# A minibinder on the strands of single-stranded DNA-binding protein

The starting design was a 72-residue minibinder that laid three strands against single-stranded DNA-binding protein from Pseudomonadota, with a helix reaching the target at either side. All structures and effects on binding described here are a computational model's estimates, presumably sensible but never measured.

Target sequence: MQNLFIGKGNLGDSPTLKRIPRKNNSGEEFSVCSMRVYFGRYGVDQATGEVGQIGGFWREVEIYGSKAEACAQFLRKGARVLVIGEERDFFAKDETTNAEVQVIKIVAEDVALQLTRIESITYKQANRPAAARDQDEPSEEDVPA

Starting design: GYVDLVDEEKIRRVVRRKYESRGLPVEKVLVAVNDVEEYEFVSIIILVVFKDGSVKEIDVYVAYEKLEELNQ

Predicted complex (target, then binder):
């Protein structure tokens, strides 16, 4: 059963990236990015009538693959994100008593950065345009033989 | 499945020994093991509960092919 999660929150710290070597035919290194996100709620404080934070919760958020690389590269402490994924619970067990502790994580399909706090964005150039070439100094752009 | 190839008792024992050898008394070690089939690895969550009540979480990720190698 899949528990769909959609929420907006702020990173408590910069993400942590782990890269796991793979020996299979894919040749691609596997990446896991972990982040602690606070999903706060805003509303009217009944005591004061003022709008403010009225609750929230922390969740560990994991994302895998190329999206993990991107999260680690661009997200920082305090970043505001929309998280879409699955809320998963795990039960960690004691060796002697069989007691269980519930661990809840979000396995994200996507993490989307909120744009309102961004001053500028630069995109990777997919191709070198001929017009831009004429306007810039010629470059051997390290194209190997 | 692949979660069954993980020796949880060995993990608990090794982790307890690691912290106790550093002078950090361990109350208990709890382990959860989960398949991440889409990416072909196992996710292992280790909670180390120290005698002072503090808790440390260790997350370990092991590729399926590595688990197969260890169980040949």
């Amino acid at each position: 059963m899949q528990n769909l999660f959609i929420g907006k929150g702020n990173l408590g710290d910069s993400p942590t990236l782990k890269r796991i070597p793979r020996k299979n035919n894919s040749g691609e290194e596997f990446s896991v990015c972990s982040m602690r996100v606070y999903f706060g709620r805003y509303g009217v404080d009944q005591a004061t009538g003022e709008v403010g934070q009225i609750g929230g919760f922390w969740r560990e958020v994991e994302i895998y693959g190329s999206k993990a690389e991107a999260c680690a590269q661009f997200l920082r402490k305090g970043a505001r994100v929309l998280v879409i994924g699955e809320e998963r619970d795990f039960f960690a067990k004691d060796e002697t008593t069989n007691a269980e502790v519930q661990v809840i994580k979000i396995v994200a399909e996507d993490v989307a950065l909120q744009l309102t706090r961004i001053e500028s964005i630069t995109y990777k150039q997919a191709n070198r345009p001929a017009a831009a070439r004429d306007q810039d100094e010629p470059s051997e752009e390290d194209v190997p033989a | 499945g692949y979660v069954d190839l993980v020796d949880e008792e060995k993990i608990r024992r090794v982790v307890r020994r690691k912290y106790e050898s550093r002078g950090l008394p361990v109350e208990k070690v709890l382990v959860a093991v989960n398949d991440v089939e889409e990416y072909e690895f196992v996710s292992i969550i280790i909670l180390v509960v120290f005698k002072d009540g503090s808790v440390k979480e260790i997350d370990v990720y092991v590729a399926y092919e590595k688990l197969e190698e260890l169980n040949q």

The binder's first strand paired with the target through a backbone hydrogen bond between V31 and target K93. On its second strand, I45 and L47 covered target F90, A92, V101 and V103, while F41 met target F30 and Y64. Its third strand crossed more polar ground, where E57 and D59 formed salt bridges with target K105 and Y61 hydrogen-bonded to target E62.

Each step altered the best binder so far, called the parent, and substitutions were carried forward only when they improved on it.

## The third strand

The first step, Y to L at position 61, scored far below the parent. The tyrosine had rested against target K18, I20, V32 and E62, in addition to making its hydrogen bond. Leucine has neither a ring nor a hydroxyl, which may explain the loss, but the variant could not be placed reliably enough to read its contacts.

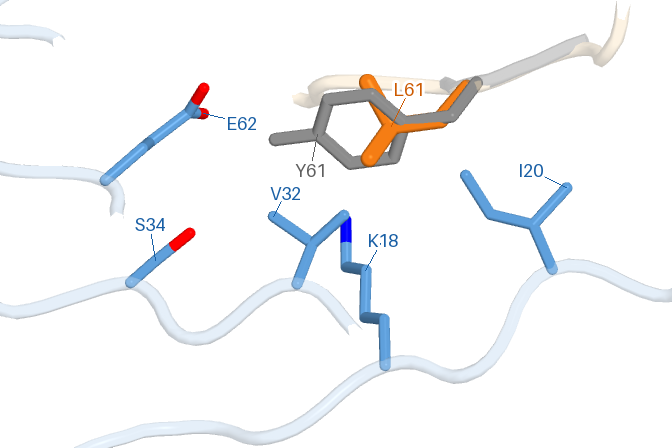
Y to L at position 61 near target K18, I20, V32 and E62, with the old side chain gray, the new one orange and target residues blue. The close-ups each come from a single predicted structure, whose polar contacts are dashed; the text counts only contacts that most of the models share.

Substituting E to Q at position 57 was predicted to be beneficial, and the variant became the parent. A salt bridge with target K105 gave way to a hydrogen bond with target E60. The neutral amide probably suited a patch already crowded with acids, including target E60 and E62 and the binder's own D59.

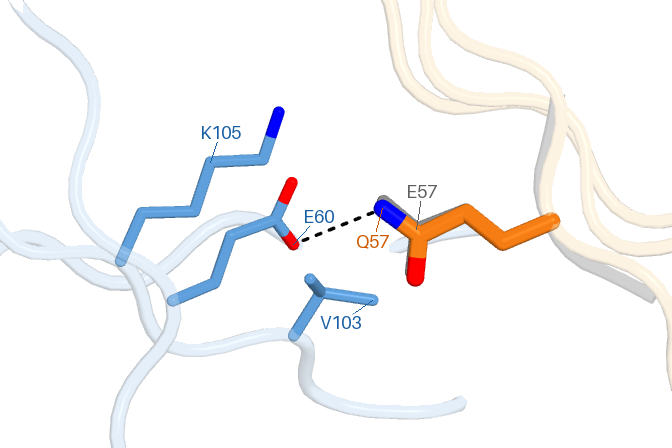
E to Q at position 57, with target E60, V103 and K105.

With Y to H at position 61, the design ranked worse. Histidine kept the hydrogen bond to target E62 and the packing against I20 and V32, but no longer lay against target K18 or E62. Taken with the leucine result, this suggested that the site rewarded both a polar group and a broad ring.

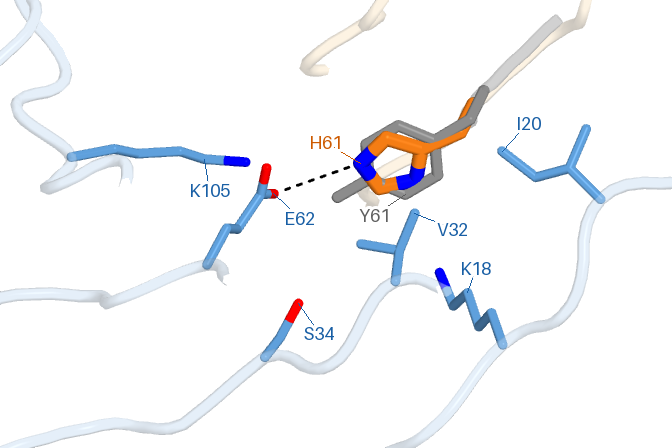
Y to H at position 61, among target K18, I20, V32 and E62.

## The first and second strands

E to Y at position 40, at the start of the second strand, was predicted to be neutral. The glutamate had bonded to target R22 through its backbone, whereas the tyrosine only grazed that residue. New contacts elsewhere, including binder E65 against target R22, brought no net gain.

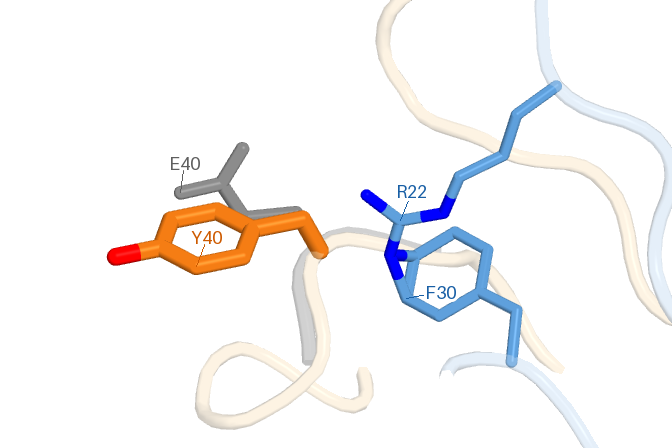
E to Y at position 40, beside target R22 and F30.

On the first strand, A to F at position 32 scored below the parent. Alanine had touched only target A92, while the ring reached target F90 to A92 and V101 to V103. Although salt bridges formed elsewhere, binder R12 lost its hydrogen bond to the target K93 backbone, and binder L30 left target A92 and K93. The added bulk seemed to disturb the neighboring fit.

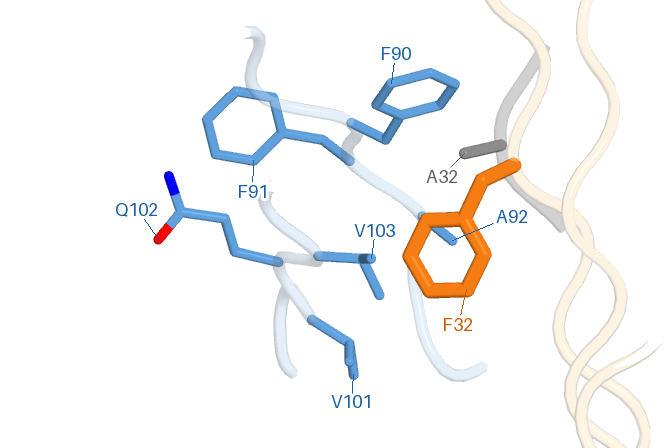
A to F at position 32, facing target F90, A92, V101 and V103.

Farther along that strand, V to D at position 36 ranked level with the parent. Packing against target Y64 was exchanged for a salt bridge with target R88, apparently an even trade.

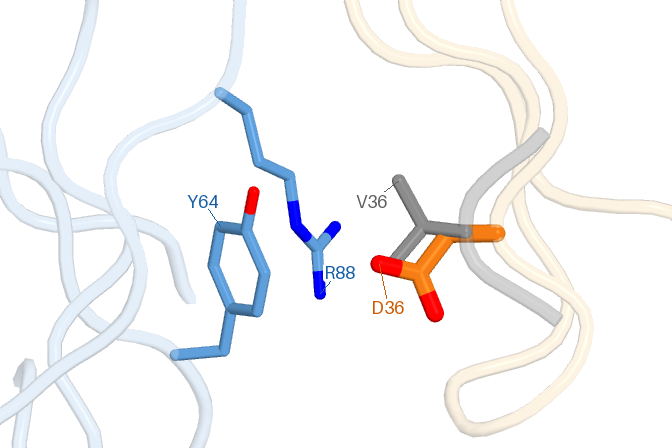
V to D at position 36, with target Y64 and R88.

The next step combined I to L at position 45 with L to F at position 47, and was predicted to be severely damaging. On the second strand, residue 45 kept target F90 and K105 but lost V103, while residue 47 kept target A92 and shifted from V101 to V103. Binder L30 also lost target A92. Both replacements were hydrophobic, so shape probably mattered, though neither could be blamed alone.

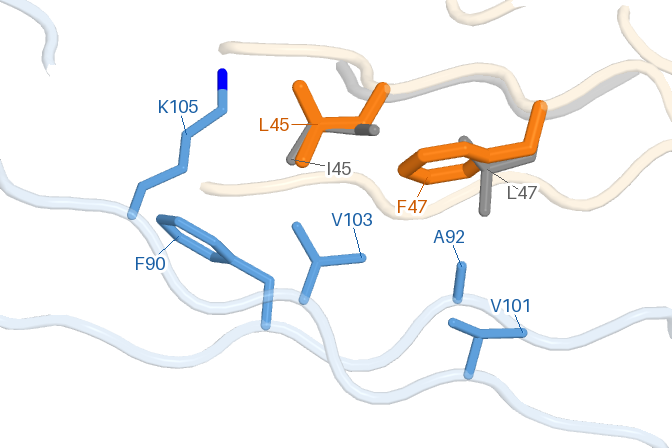
I to L at position 45 and L to F at position 47, over target F90, A92, V101, V103 and K105.

V to D at position 31 was predicted to be tolerated. The backbone hydrogen bond with target K93 survived, consistent with strand pairing that depends on main-chain atoms more than on this side chain.

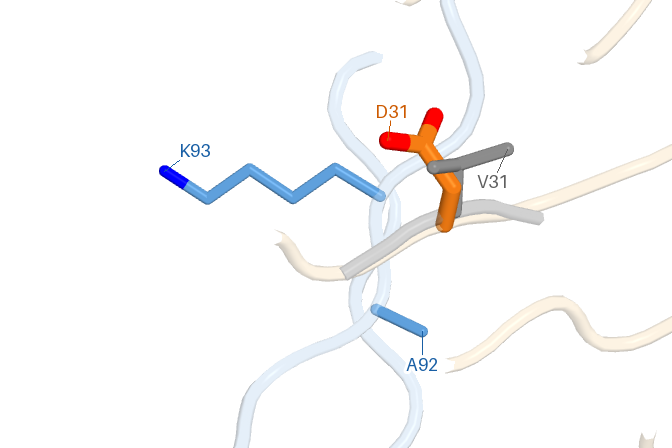
V to D at position 31, alongside target A92 and K93.

Changing E to G at position 40 left the ranking about the same. Glycine retained the backbone hydrogen bond to target R22. Since both tyrosine and glycine were accepted, the side chain here appeared to contribute little.

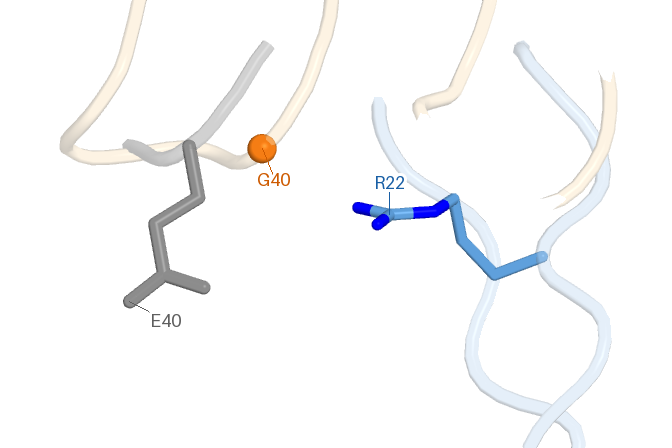
E to G at position 40, next to target R22.

V to F at position 36 scored above the parent and was carried forward. Valine had reached only target Y64, whereas phenylalanine also met target F90 and V107. Elsewhere, binder R12 gained a salt bridge with target E95. The ring plausibly filled a hydrophobic space that valine was too short to span.

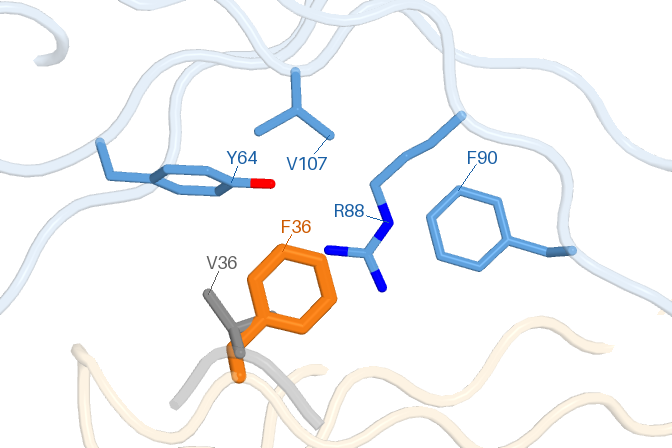
V to F at position 36, among target Y64, R88, F90 and V107.

The design carrying I to Q at position 45 ranked far worse. Isoleucine had sat against target F90, V103 and K105, all of which glutamine merely brushed. Binder R12 and L30 also lost their contacts with target K93. A flexible, polar side chain was probably a poor substitute for a branched hydrocarbon on this surface.

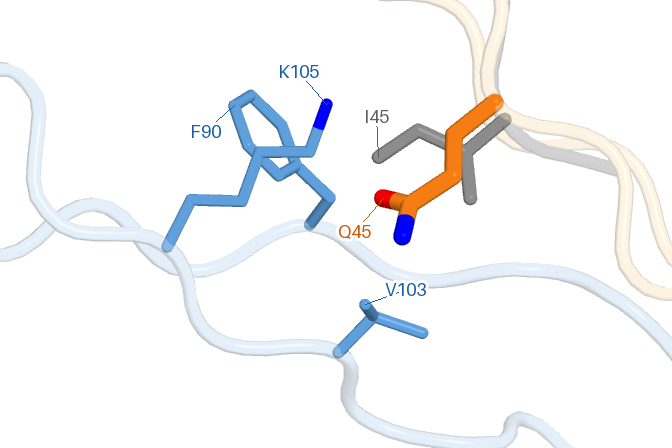
I to Q at position 45, opposite target F90, V103 and K105.

## The flanks of the interface

In the second helix, K to Y at position 66 scored about the same as the parent. Lysine had made no lasting contact, while tyrosine lay against target P21, R22 and K23. Binder Y39 and E40, however, lost their backbone hydrogen bonds to target R22, perhaps cancelling the gain.

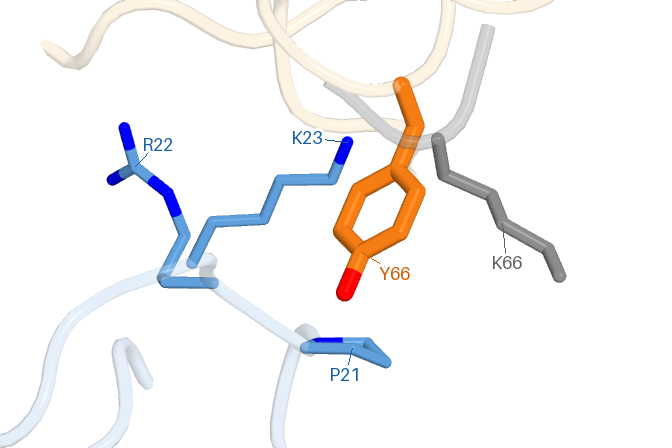
K to Y at position 66, by target P21, R22 and K23.

At the other flank, L to Y at position 30 was predicted to be neutral. This first-strand residue stayed against target A92, K93 and D94 and exchanged target A99 for V101, while binder L47 lost touch with target A92.

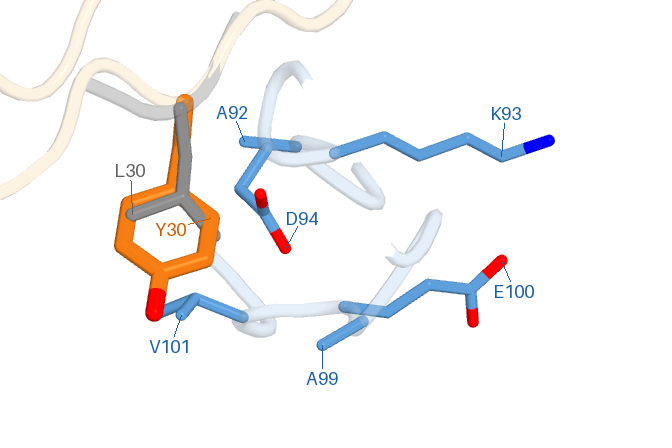
L to Y at position 30, with target A92, K93, D94, A99 and V101.

L to F at position 30 ranked alongside the parent. The ring kept the leucine's partners and added target V101, but binder L47 again parted from target A92. Both aromatic residues seemed to redistribute the packing without improving it.

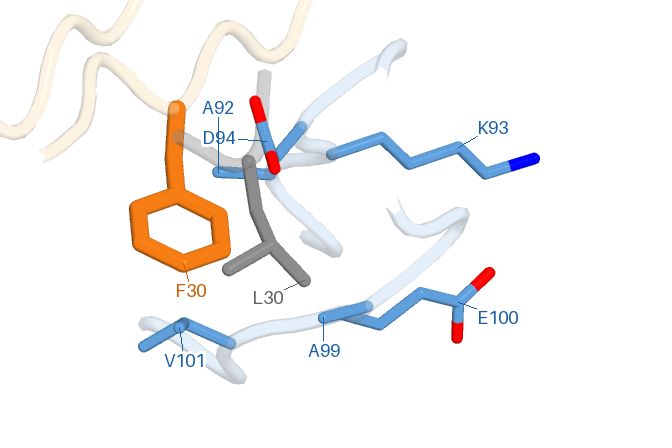
L to F at position 30, near target A92, K93, D94, A99 and V101.

## The charged patch

D to K at position 59, on the third strand, was predicted to be strongly deleterious. Aspartate had paired with target K105 while lying near the like charges of target E60 and E62. Lysine kept the backbone bond to target K18, formed salt bridges with both acids and hydrogen-bonded to target S34, but put a positive charge beside target K105. The K105 pairing may have mattered most, although these seemingly favorable contacts did not explain so large a drop.

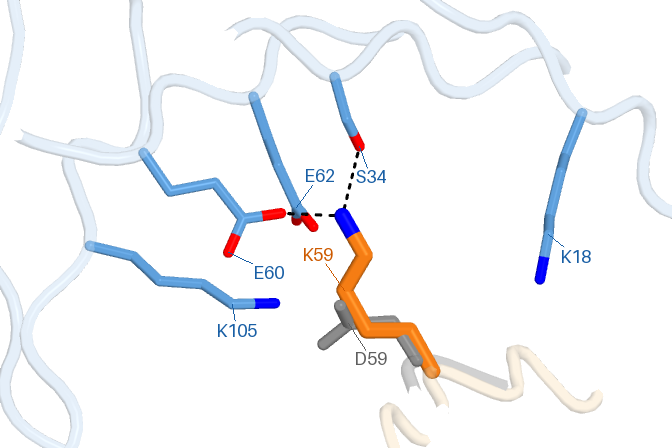
D to K at position 59, amid target K18, S34, E60, E62 and K105.

## The aromatic and aliphatic surfaces

With F to Y at position 36, the design scored below the parent. Phenylalanine had spanned target Y64, F90 and V107, but tyrosine held only Y64. Its hydroxyl, costly to bury without a partner, may have turned the ring away from the nonpolar surface.

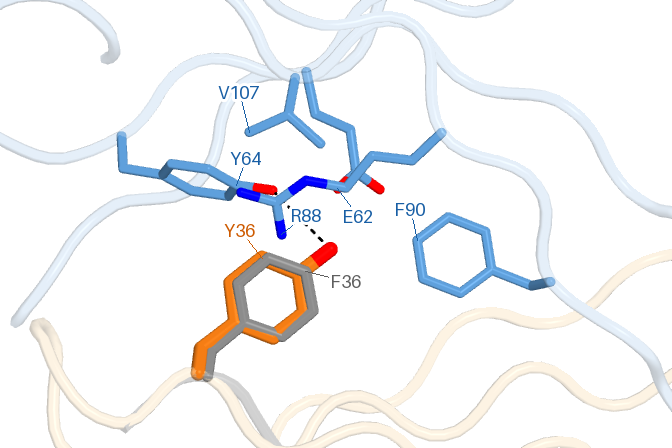
F to Y at position 36, with target Y64, R88, F90 and V107.

Together, N to A at position 34 and A to L at position 63 were predicted to be advantageous, and both entered the parent. On the first strand, residue 34 still touched target F90. On the third, residue 63 extended its reach from target R22 to I20 and F30 as well, although binder Y39 and E40 lost their backbone bonds to target R22. The added hydrophobic cover was a plausible cause, but neither substitution was tested alone.

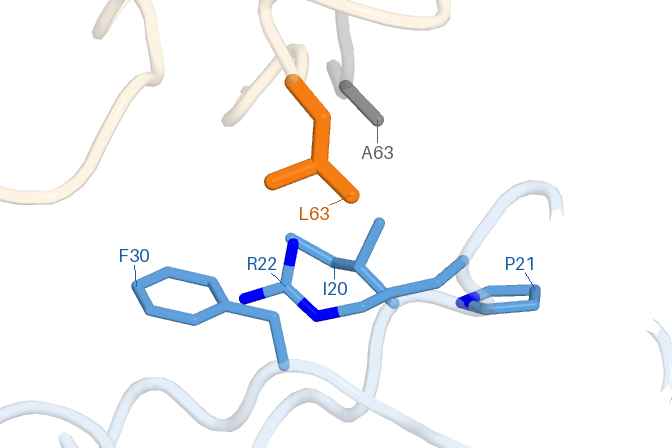
A to L at position 63, beside target I20, P21, R22 and F30.

F to A at position 41 ranked worse. The second-strand ring had touched both target F30 and Y64, whereas alanine reached only F30. Binder Y61 also shifted from target I20 and E62 toward target F30, suggesting that the ring had helped to position its neighbor.

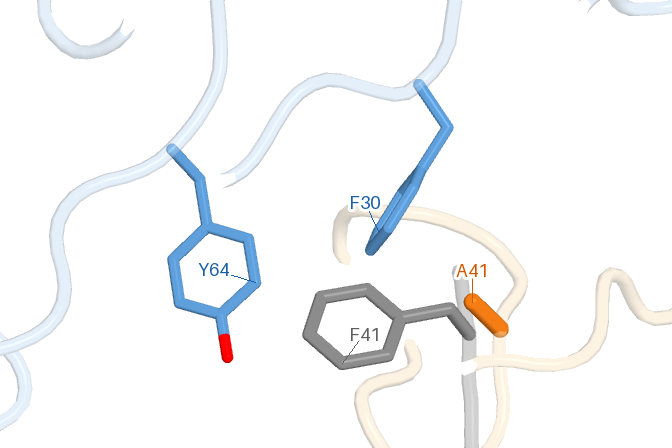
F to A at position 41, facing target F30 and Y64.

On the same strand, L to Y at position 47 was predicted to be deleterious. Of the leucine's partners, target A92, V101 and V103, only V103 remained. Binder L30 lost target A92, and binder R12 lost its bond to the target K93 backbone. The longer, polar-tipped ring probably fitted poorly beside the paired strands.

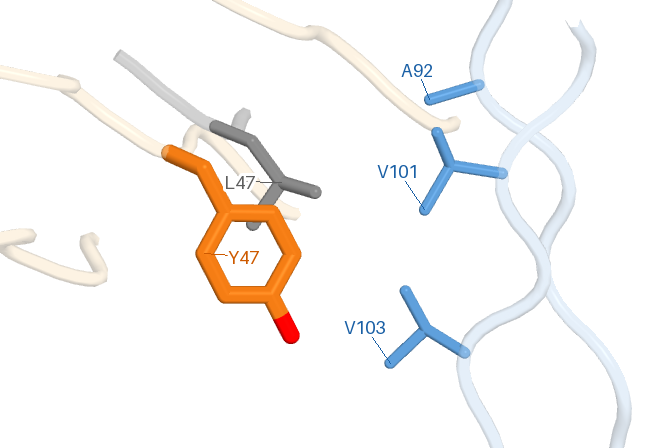
L to Y at position 47, over target A92, V101 and V103.

## The interface as a whole

The best design carried E to Q at position 57, V to F at position 36, N to A at position 34 and A to L at position 63. It ranked far better than the start, and its interface was predicted with confidence.

Final design: GYVDLVDEEKIRRVVRRKYESRGLPVEKVLVAVADFEEYEFVSIIILVVFKDGSVKQIDVYVLYEKLEELNQ

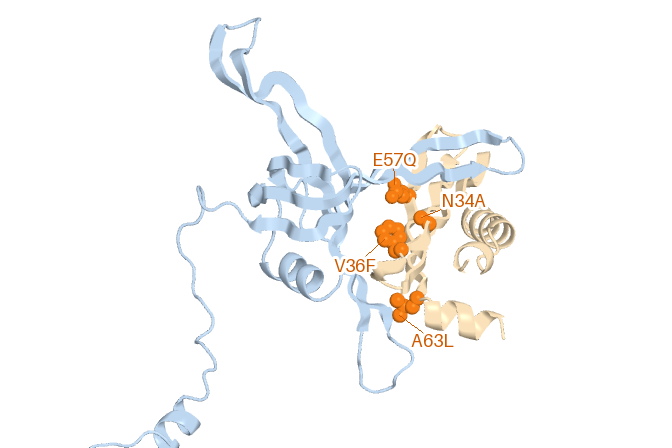
The final complex, with the target pale blue, the binder pale orange and side chains that differ from the start as orange spheres.

The predictions favored a binder that paired its backbone with target K93 and covered the adjacent hydrophobic surface with closely fitting aliphatic side chains, isoleucine at position 45 and leucine at 47, with a small residue at 32. They preferred phenylalanine at binder positions 36 and 41, around target Y64, and tyrosine at 61 to combine packing with a hydrogen bond to target E62. At the charged patch, the binder fared best with neutral glutamine at 57 and aspartate at 59. Alanine at 34 and leucine at 63 were favored as a pair, while positions 30, 31, 40 and 66 accepted the alternatives tried.

The binder changes most strongly disfavored were glutamine at 45, lysine at 59, leucine at 61, and leucine at 45 combined with phenylalanine at 47. The predictions also argued against phenylalanine at 32, tyrosine at 36 or 47, alanine at 41 and histidine at 61. Additional contacts alone were a poor guide to predicted binding, especially when they came at the expense of an existing fit.